A binder for this site has to solve a mixed chemical problem. Its target, the tellurite resistance methyltransferase TehB-like domain-containing protein from Bacillota, presents a surface of helices and strands on which lysines and glutamates lie beside isoleucines and phenylalanines. Covering the nonpolar groups also means accommodating the charges and backbone groups around them, which otherwise interact with water.

Target sequence: MKNIERYYKNTTDAKPNYTIKKFIELKIKPGNAIELGCGAGRDTVCLIKNGWNVTGIDKENVESRIAAKLETEELKQFKFLKRKFEKIELESNNLVVANFSLPFCNKNDFKKLWNKIDDSILKDGYFVGNFFGDNDEWKNTKEEMTFLTKKQVIELFENFEIIEFNEVEKDDFTGLGKMKHWHIFNVIAKKI

The starting design is a helical minibinder of 86 residues that meets the site with its second and third helices.

Starting sequence: SSRELRSILRDVRRLRRELRRAVRISDKEEQKESIRAIRRAASRLLHRAVRAVDESGGSAEAEAAYDIVFDLLSRVAAAANEVLTS

Predicted complex (target, then binder):
């Protein structure tokens, strides 16, 4: 609990993720979005303020923390489900957002989760999110997590047009303030 | 197969030429439509290249073609960012 509380304190005023900043620039007509791993709401609030109806899903109960950042009328655009990703069912949608969340899915469950995500996104809908690569430091210390090669990430998007594919490899802080080596694939893709 | 890899590389050369022409199109709407079409084609080509790597068991020839196609997609995405969001 202390680590999770410290995480939210450290990230409560974070700006939207790179993927969301790039996605908003595309000026896609807003619709219904599902956000997997909404955390402190950094992307949630951005999407809602840009006209999206967002269902945020997180294993931790972050609903009140996110709702506090929304205007009264904006609350009508926000729905929250406390759920682990491995046990969710996804409604059809126009957008799935998953930033810094899918890698934490147990590697033995990841393919099932991805199939649910893929199947849920309507034609001309979008996926916006990221994955961890094989050079991420946690590959060696958190073996139950999901790490993918670049080709494996591309293969996930067989039914999509890849709009943006950005590979980042750098040393930077975690949400808990510890330095580590990151290897990240940022993806924006449109369902065909 | 060697036939598919040759076809992939032929398509890379074609899309490179199309991209060079597209960035020089003066009509903004025509330019945007051309860039979007090239991006769609490059994305399809990338999936073909990944399949070719898988089907060959990771042959050096297939890996080289994949690298070339990924570079093409990266260049098209950069061009799209400049044209479509400005």
């Amino acid at each position: 609990m202390k680590n999770i509380e410290r995480y939210y304190k450290n990230t409560t005023d974070a700006k939207p993720n790179y993927t969301i900043k790039k996605f908003i620039e595309l000026k896609i007509k807003p619709g219904n979005a599902i956000e997997l791993g909404c955390g402190a709401g950094r992307d949630t609030v951005c999407l809602i303020k840009n006209g999206w109806n967002v269902t945020g899903i997180d294993k931790e109960n972050v609903e009140s923390r996110i709702a506090a950042k929304l205007e009264t009328e904006e609350l009508k655009q926000f729905k929250f489900l406390k759920r682990k990703f491995e046990k969710i069912e996804l409604e059809s949608n126009n957008l799935v957002v998953a930033n810094f969340s899918l890698p934490f899915c147990n590697k033995n469950d990841f393919k099932k989760l991805w199939n649910k995500i893929d199947d849920s996104i309507l034609k001309d809908g979008y996926f916006v999110g990221n994955f961890f690569g094989d050079n991420d430091e946690w590959k060696n210390t958190k073996e139950e997590m999901t790490f993918l090669t670049k080709k494996q990430v591309i293969e996930l998007f067989e039914n999509f047009e890849i709009i943006e594919f950005n590979e980042v490899e750098k040393d930077d802080f975690t949400g808990l303030g510890k330095m580590k080596h990151w290897h990240i694939f940022n993806v924006i893709a449109k369902k065909i | 197969s060697s036939r598919e890899l040759r076809s992939i590389l032929r398509d890379v050369r074609r899309l490179r030429r199309e991209l060079r022409r597209a960035v020089r199109i003066s009509d903004k709407e025509e330019q945007k439509e051309s860039i979007r079409a090239i991006r769609r084609a490059a994305s399809r080509l990338l999936h073909r290249a990944v399949r070719a790597v898988d089907e060959s068991g990771g042959s050096a020839e297939a890996e080289a073609a994949y690298d070339i196609v990924f570079d093409l997609l990266s260049r098209v995405a950069a061009a799209a960012n400049e044209v479509l969001t400005s």

All structures and outcomes here are computed, and none has been confirmed by measurement. Each mutant is made from, and compared with, the best design so far, called the parent.

## Aspartate at position 39

The first mutant has aspartate in place of Arg39, a residue of the binder's second helix that forms a salt bridge with the target's Glu161 and rests against its Ile163. Once aspartate is introduced, the predicted binding becomes far weaker. No reliable bound arrangement emerges. The reversed charge probably turns an attraction to the glutamate into a repulsion.

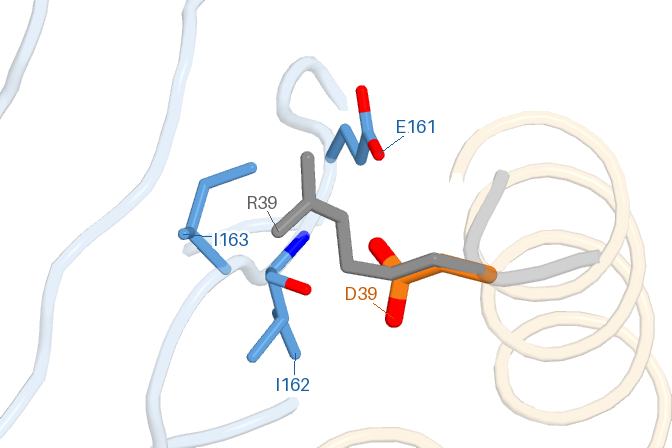
Aspartate in place of Arg39, laid onto the parent's pose near target Glu161, Ile162 and Ile163, with the old side chain gray, the new one orange and target residues blue. Only one of the repeated predictions is pictured each time, with dashes for its possible hydrogen bonds; a bond that most other predictions lack is treated as absent in the text.

## Isoleucine at position 53

Here the second helix carries isoleucine in place of Val53, which lies against the target's Lys151. This mutation is expected to weaken the complex greatly. Isoleucine finds no stable contact. The binder's Glu63 loses its salt bridge to Lys151, and its Tyr66 shifts from that lysine to the target's Lys150. One extra carbon may be enough to disturb the groups gathered around Lys151.

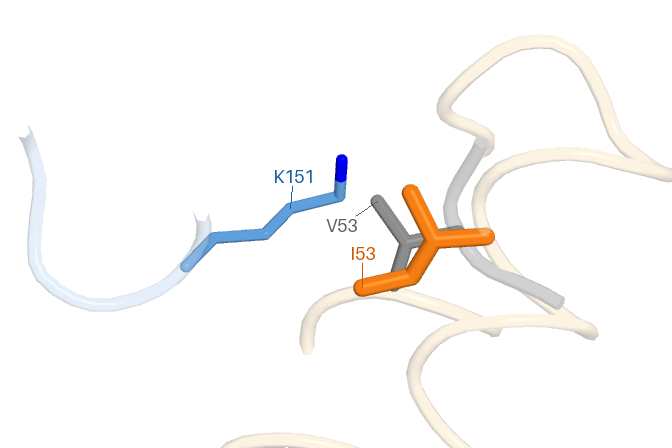
Isoleucine in place of Val53, with target Lys151.

## Lysine at 40 and aspartate at 63

This mutant combines lysine in place of Arg40, which leans on the target's Glu161, with aspartate in place of Glu63, the third-helix partner of the target's Lys151. The predicted result is a large setback. Yet Lys40 still touches Glu161 and adds a backbone hydrogen bond, while Asp63 keeps the salt bridge. The contacts do not explain the loss, and neither mutation can be singled out.

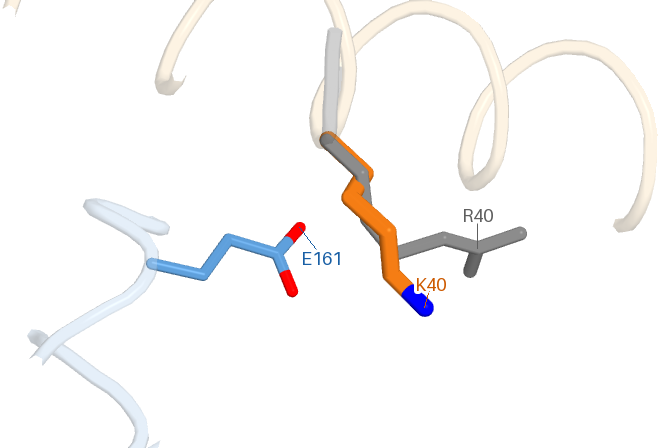
Lysine in place of Arg40, with target Glu161.

## Tyrosine at 43 and glutamate at 70

The binder receives tyrosine in place of Ser43 and glutamate in place of Phe70. The serine touches the target's Glu161 and hydrogen bonds to the backbone of its Ile162, while the phenylalanine covers target Lys150, Ile154 and Phe165. The mutant is predicted to fall far short of the parent. Its placement on the target is uncertain. A bulky ring beside the strand or a charge on the nonpolar patch could each be responsible.

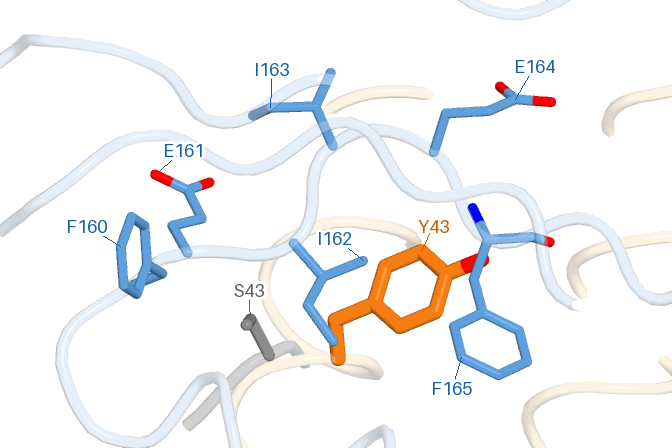
Tyrosine in place of Ser43, with the target stretch from Phe160 to Phe165.

## Leucine at position 39

With leucine in place of Arg39, an uncharged group replaces the binder's partner for target Glu161 and Ile163. Once this mutation is made, the modelled binding is much weaker. Leucine lies against the target's Ile162 instead, and the binder's His47 and Tyr66 lose touch with target Glu158 and Lys151, respectively. Since leucine and aspartate both fare badly, the arginine's charge and reach probably matter in their own right.

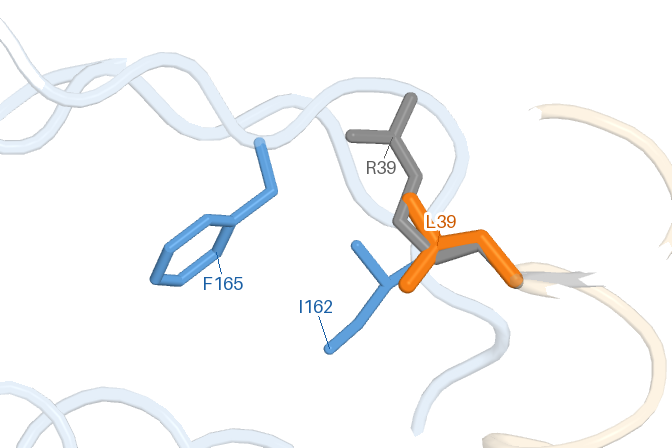
Leucine in place of Arg39, with the parent laid onto the new pose, near target Ile162 and Phe165.

## Tyrosine at position 81

Near the end of the third helix, the mutant has tyrosine in place of Asn81, which hydrogen bonds to the target's Lys22. The mutation is expected to strengthen the complex. The ring lies against target Lys22 and Glu25, with a hydrogen bond to the latter, and the binder's Arg40 gains a backbone hydrogen bond to target Glu161. A broad ring probably covers the carbon chains of these charged residues better than a small amide can. This mutant becomes the parent.

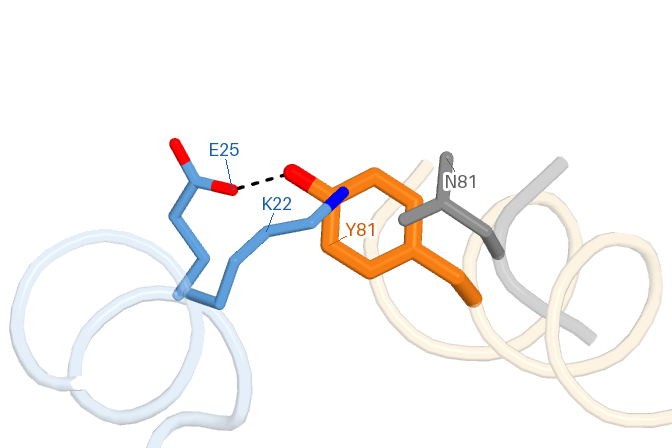
Tyrosine in place of Asn81, with target Lys22 and Glu25.

## Tyrosine at 51 and serine at 66

The mutations are tyrosine in place of Arg51, which in this parent pairs with the target's Glu158, and serine in place of Tyr66, which rests on target Lys151 and Ile154. Together they are a predicted setback. Neither new residue holds a contact, and the binder's Tyr81 moves its hydrogen bond from target Glu25 to Glu164. Losing the salt bridge, the aromatic cover or both could account for the decline.

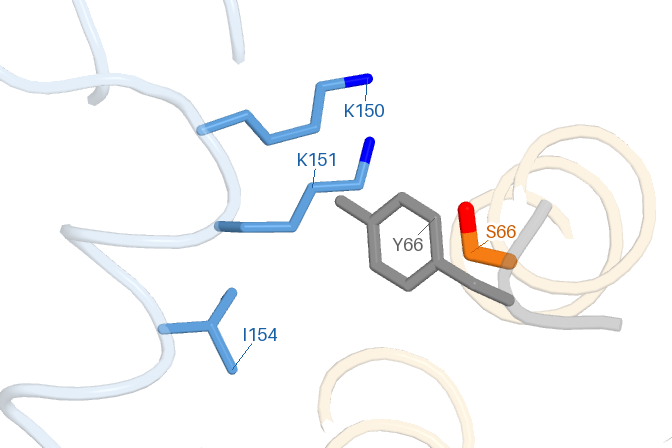
Serine in place of Tyr66, with target Lys150, Lys151 and Ile154.

## Asparagine at 40 and arginine at 70

This binder has asparagine in place of Arg40, a neighbor of target Glu161, and arginine in place of Phe70, the ring over target Lys150, Ile154 and Phe165. It is predicted to underperform the parent by a wide margin. Asn40 retains only the backbone hydrogen bond, and Arg70 leaves Lys150 and Ile154 to lie along target Phe165 and Glu167. The binder's His47 also loses its hold on target Phe157. Arginine may suit the nonpolar patch poorly, although the accompanying mutation leaves the cause open.

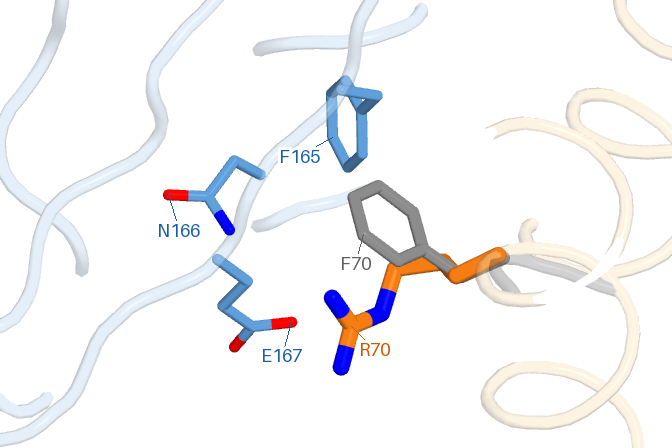
Arginine in place of Phe70, with the parent laid onto the new pose, near target Phe165, Asn166 and Glu167.

## Phenylalanine at position 43

The sole mutation is phenylalanine in place of Ser43, the binder residue that touches target Glu161 and bonds to the backbone of Ile162. With the ring introduced, the computed binding is far weaker. No dependable pose is found. Phenylalanine cannot make the serine's hydrogen bond and is probably too large to fit against the strand, a problem tyrosine would share.

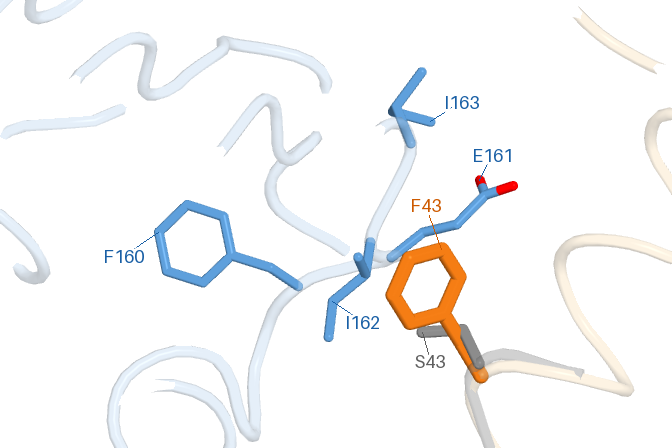
Phenylalanine in place of Ser43, laid onto the parent's pose near target Phe160 to Ile163.

## Histidine at 40 and tyrosine at 46

The second helix takes histidine in place of Arg40, which contacts target Glu161, and tyrosine in place of Leu46, which sits on target Ile154. The pair is expected to weaken the complex severely. The binder has no convincing position on the target. Tyrosine may crowd a space suited to leucine, but histidine could also contribute, since position 40 never changes alone.

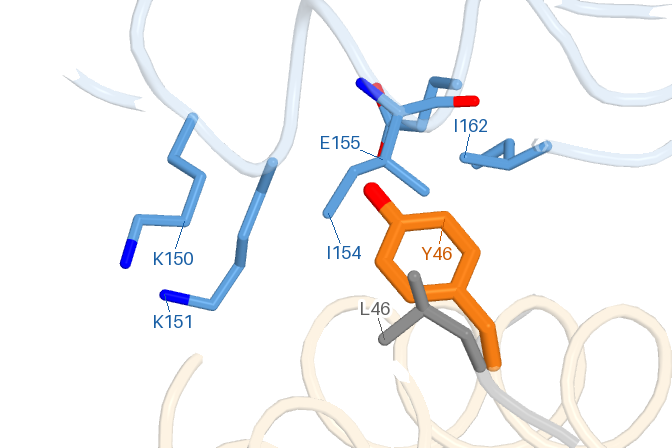
Tyrosine in place of Leu46, laid onto the parent's pose near target Lys150, Lys151, Ile154, Glu155 and Ile162.

## Lysine at 54 and glutamine at 74

This mutant has lysine in place of Asp54, whose negative charge lies close to the target's Glu155, and glutamine in place of Ser74, which has no lasting target contact. In sum, the prediction is an improvement. Lys54 only grazes Glu155, while Gln74 reaches from the third helix to hydrogen bond with the backbone of target Phe165. Relief of repulsion and the added bond are both plausible causes, and their shares cannot be separated. Both mutations pass into the new parent.

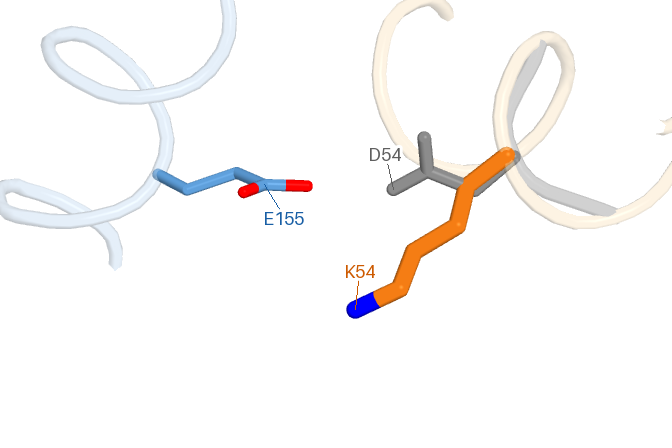
Lysine in place of Asp54, with target Glu155.

## Tyrosine at position 70

Tyrosine in place of Phe70 adds a hydroxyl to the binder's ring over target Lys150, Ile154 and Phe165. The mutant roughly matches the parent in predicted binding. The ring keeps Lys150 and Phe165 but leaves Ile154, and the binder's Thr85 loses contact with target Leu26. Retaining an aromatic ring appears sufficient, and the parent keeps its phenylalanine.

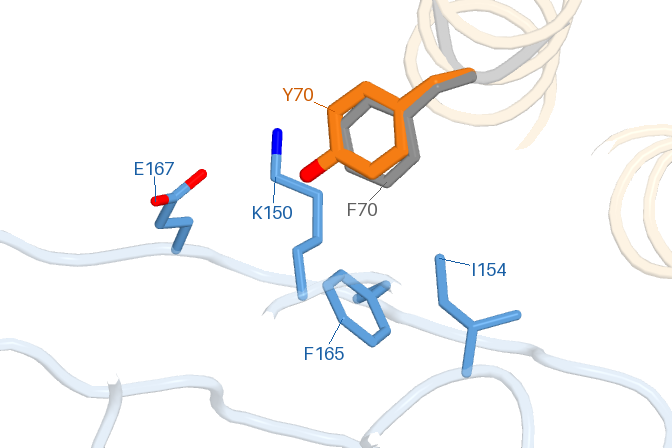
Tyrosine in place of Phe70, with target Lys150, Ile154, Phe165 and Glu167.

## Arginine at position 2

The binder's first helix receives arginine in place of Ser2, which makes no regular contact with the target. Once arginine is introduced, the modelled binding is neither appreciably tighter nor weaker. The new side chain also finds no partner, presumably because it lies away from the interface. The parent is retained.

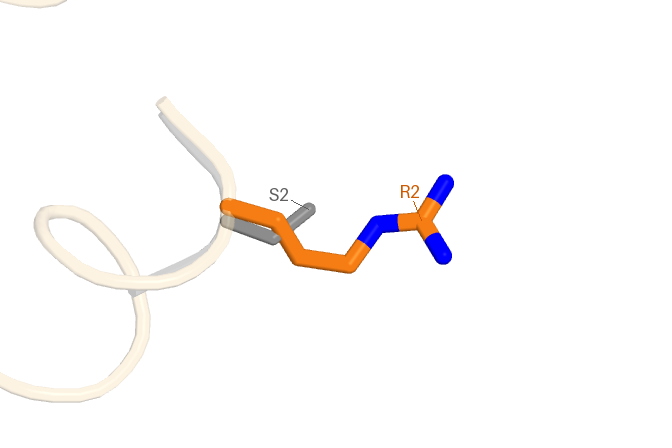
Arginine in place of Ser2, with no target residue close enough to be drawn.

## Phenylalanine at position 73

The third helix has phenylalanine in place of Leu73, which rests on the target's Ile162. This mutation is expected to strengthen the complex. The ring keeps the same partner. Elsewhere, the binder's His47 trades target Glu158 for Ile162, and its Val50 gains contact with target Lys151. The larger nonpolar group probably fills the space better and lets the neighboring helix settle. This mutant becomes the parent.

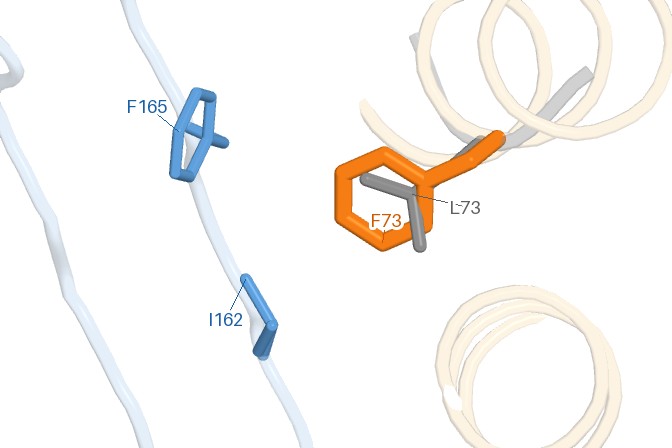
Phenylalanine in place of Leu73, with target Ile162 and Phe165.

## Threonine at 11 and proline at 60

The mutations are threonine in place of Asp11, in the first helix, and proline in place of Ala60, in the third. Neither original residue consistently touches the target. The predicted effect is neutral. The replacements likewise stay out of the interface, and proline is probably tolerated because it falls near the start of its helix. Neither is carried forward.

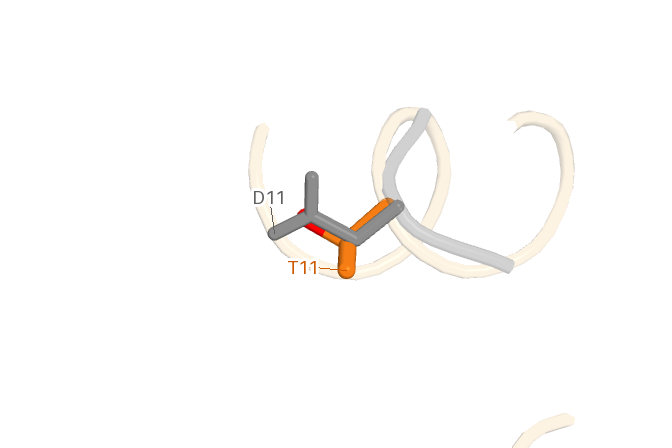
Threonine in place of Asp11, with no target residue close enough to be drawn.

## Methionine at position 47

This mutant has methionine in place of His47, which contacts target Ile154, Phe157 and Ile162 and hydrogen bonds to the backbone of Phe157 and Phe160. It is predicted to bind about as well as the parent. Methionine gives up those bonds and lies along target Ile154, Glu155 and Glu158, while the binder's Lys54 forms a salt bridge with Glu155. The new interactions may offset the old. Histidine stays in the parent.

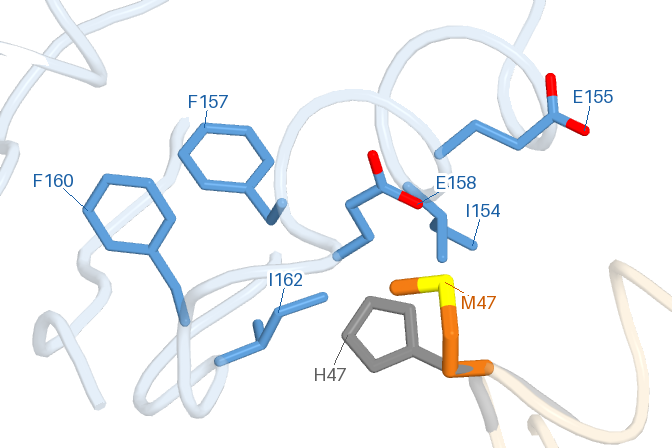
Methionine in place of His47, with target Ile154, Glu155, Phe157, Glu158, Phe160 and Ile162.

## Phenylalanine at position 81

Phenylalanine in place of Tyr81 removes the hydroxyl from a binder ring that now lies on target Lys22, Glu25 and Leu26. With this mutation, the predicted binding is essentially unchanged. The same target residues remain in contact, which suggests that the ring matters more here than the hydroxyl. The parent keeps its tyrosine.

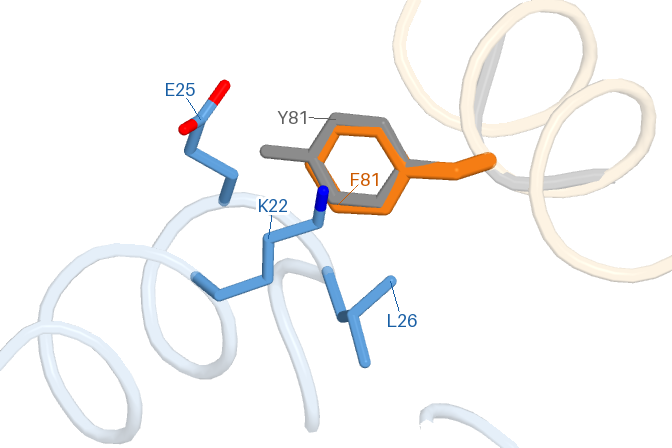
Phenylalanine in place of Tyr81, with target Lys22, Glu25 and Leu26.

## What the target asks of a binder

The best design carries lysine in place of Asp54, phenylalanine in place of Leu73, glutamine in place of Ser74 and tyrosine in place of Asn81. It is predicted to bind far better than the starting design, with a confidently modelled interface.

Final sequence: SSRELRSILRDVRRLRRELRRAVRISDKEEQKESIRAIRRAASRLLHRAVRAVKESGGSAEAEAAYDIVFDLFQRVAAAAYEVLTS

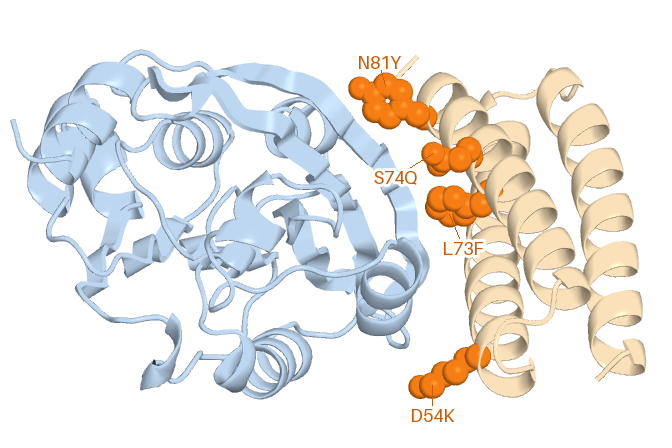
The final complex, with the target pale blue, the binder pale orange and the side chains that differ from the start as orange spheres.

Along the target's strand, the predictions favor arginine at binder position 39 to pair with Glu161, and a small hydrogen-bonding residue at 43 to meet the backbone of Ile162. Near the target's Lys151, they favor valine at 53 over the larger isoleucine. The binder's Arg40, Leu46, Arg51, Glu63 and Tyr66 are prudent to keep, although each is changed only alongside another residue.

On the binder's third helix, the predictions favor aromatic rings: at 70 over the patch around target Phe165, at 73 against target Ile162, and at 81 across target Lys22, Glu25 and Leu26. Phenylalanine and tyrosine serve about equally at 70 and 81. Lysine at 54 and glutamine at 74 are favored as a pair, one removing a like charge beside target Glu155 and the other reaching the target's backbone. Position 47 accepts histidine or methionine, and the mutations tried away from the interface offer no predicted gain.

The predictions argue most directly against an acidic or nonpolar residue at binder position 39, a ring at 43 and extra bulk at 53. Less certainly, because the evidence comes from paired mutations, they also argue against a charge of either sign at 70.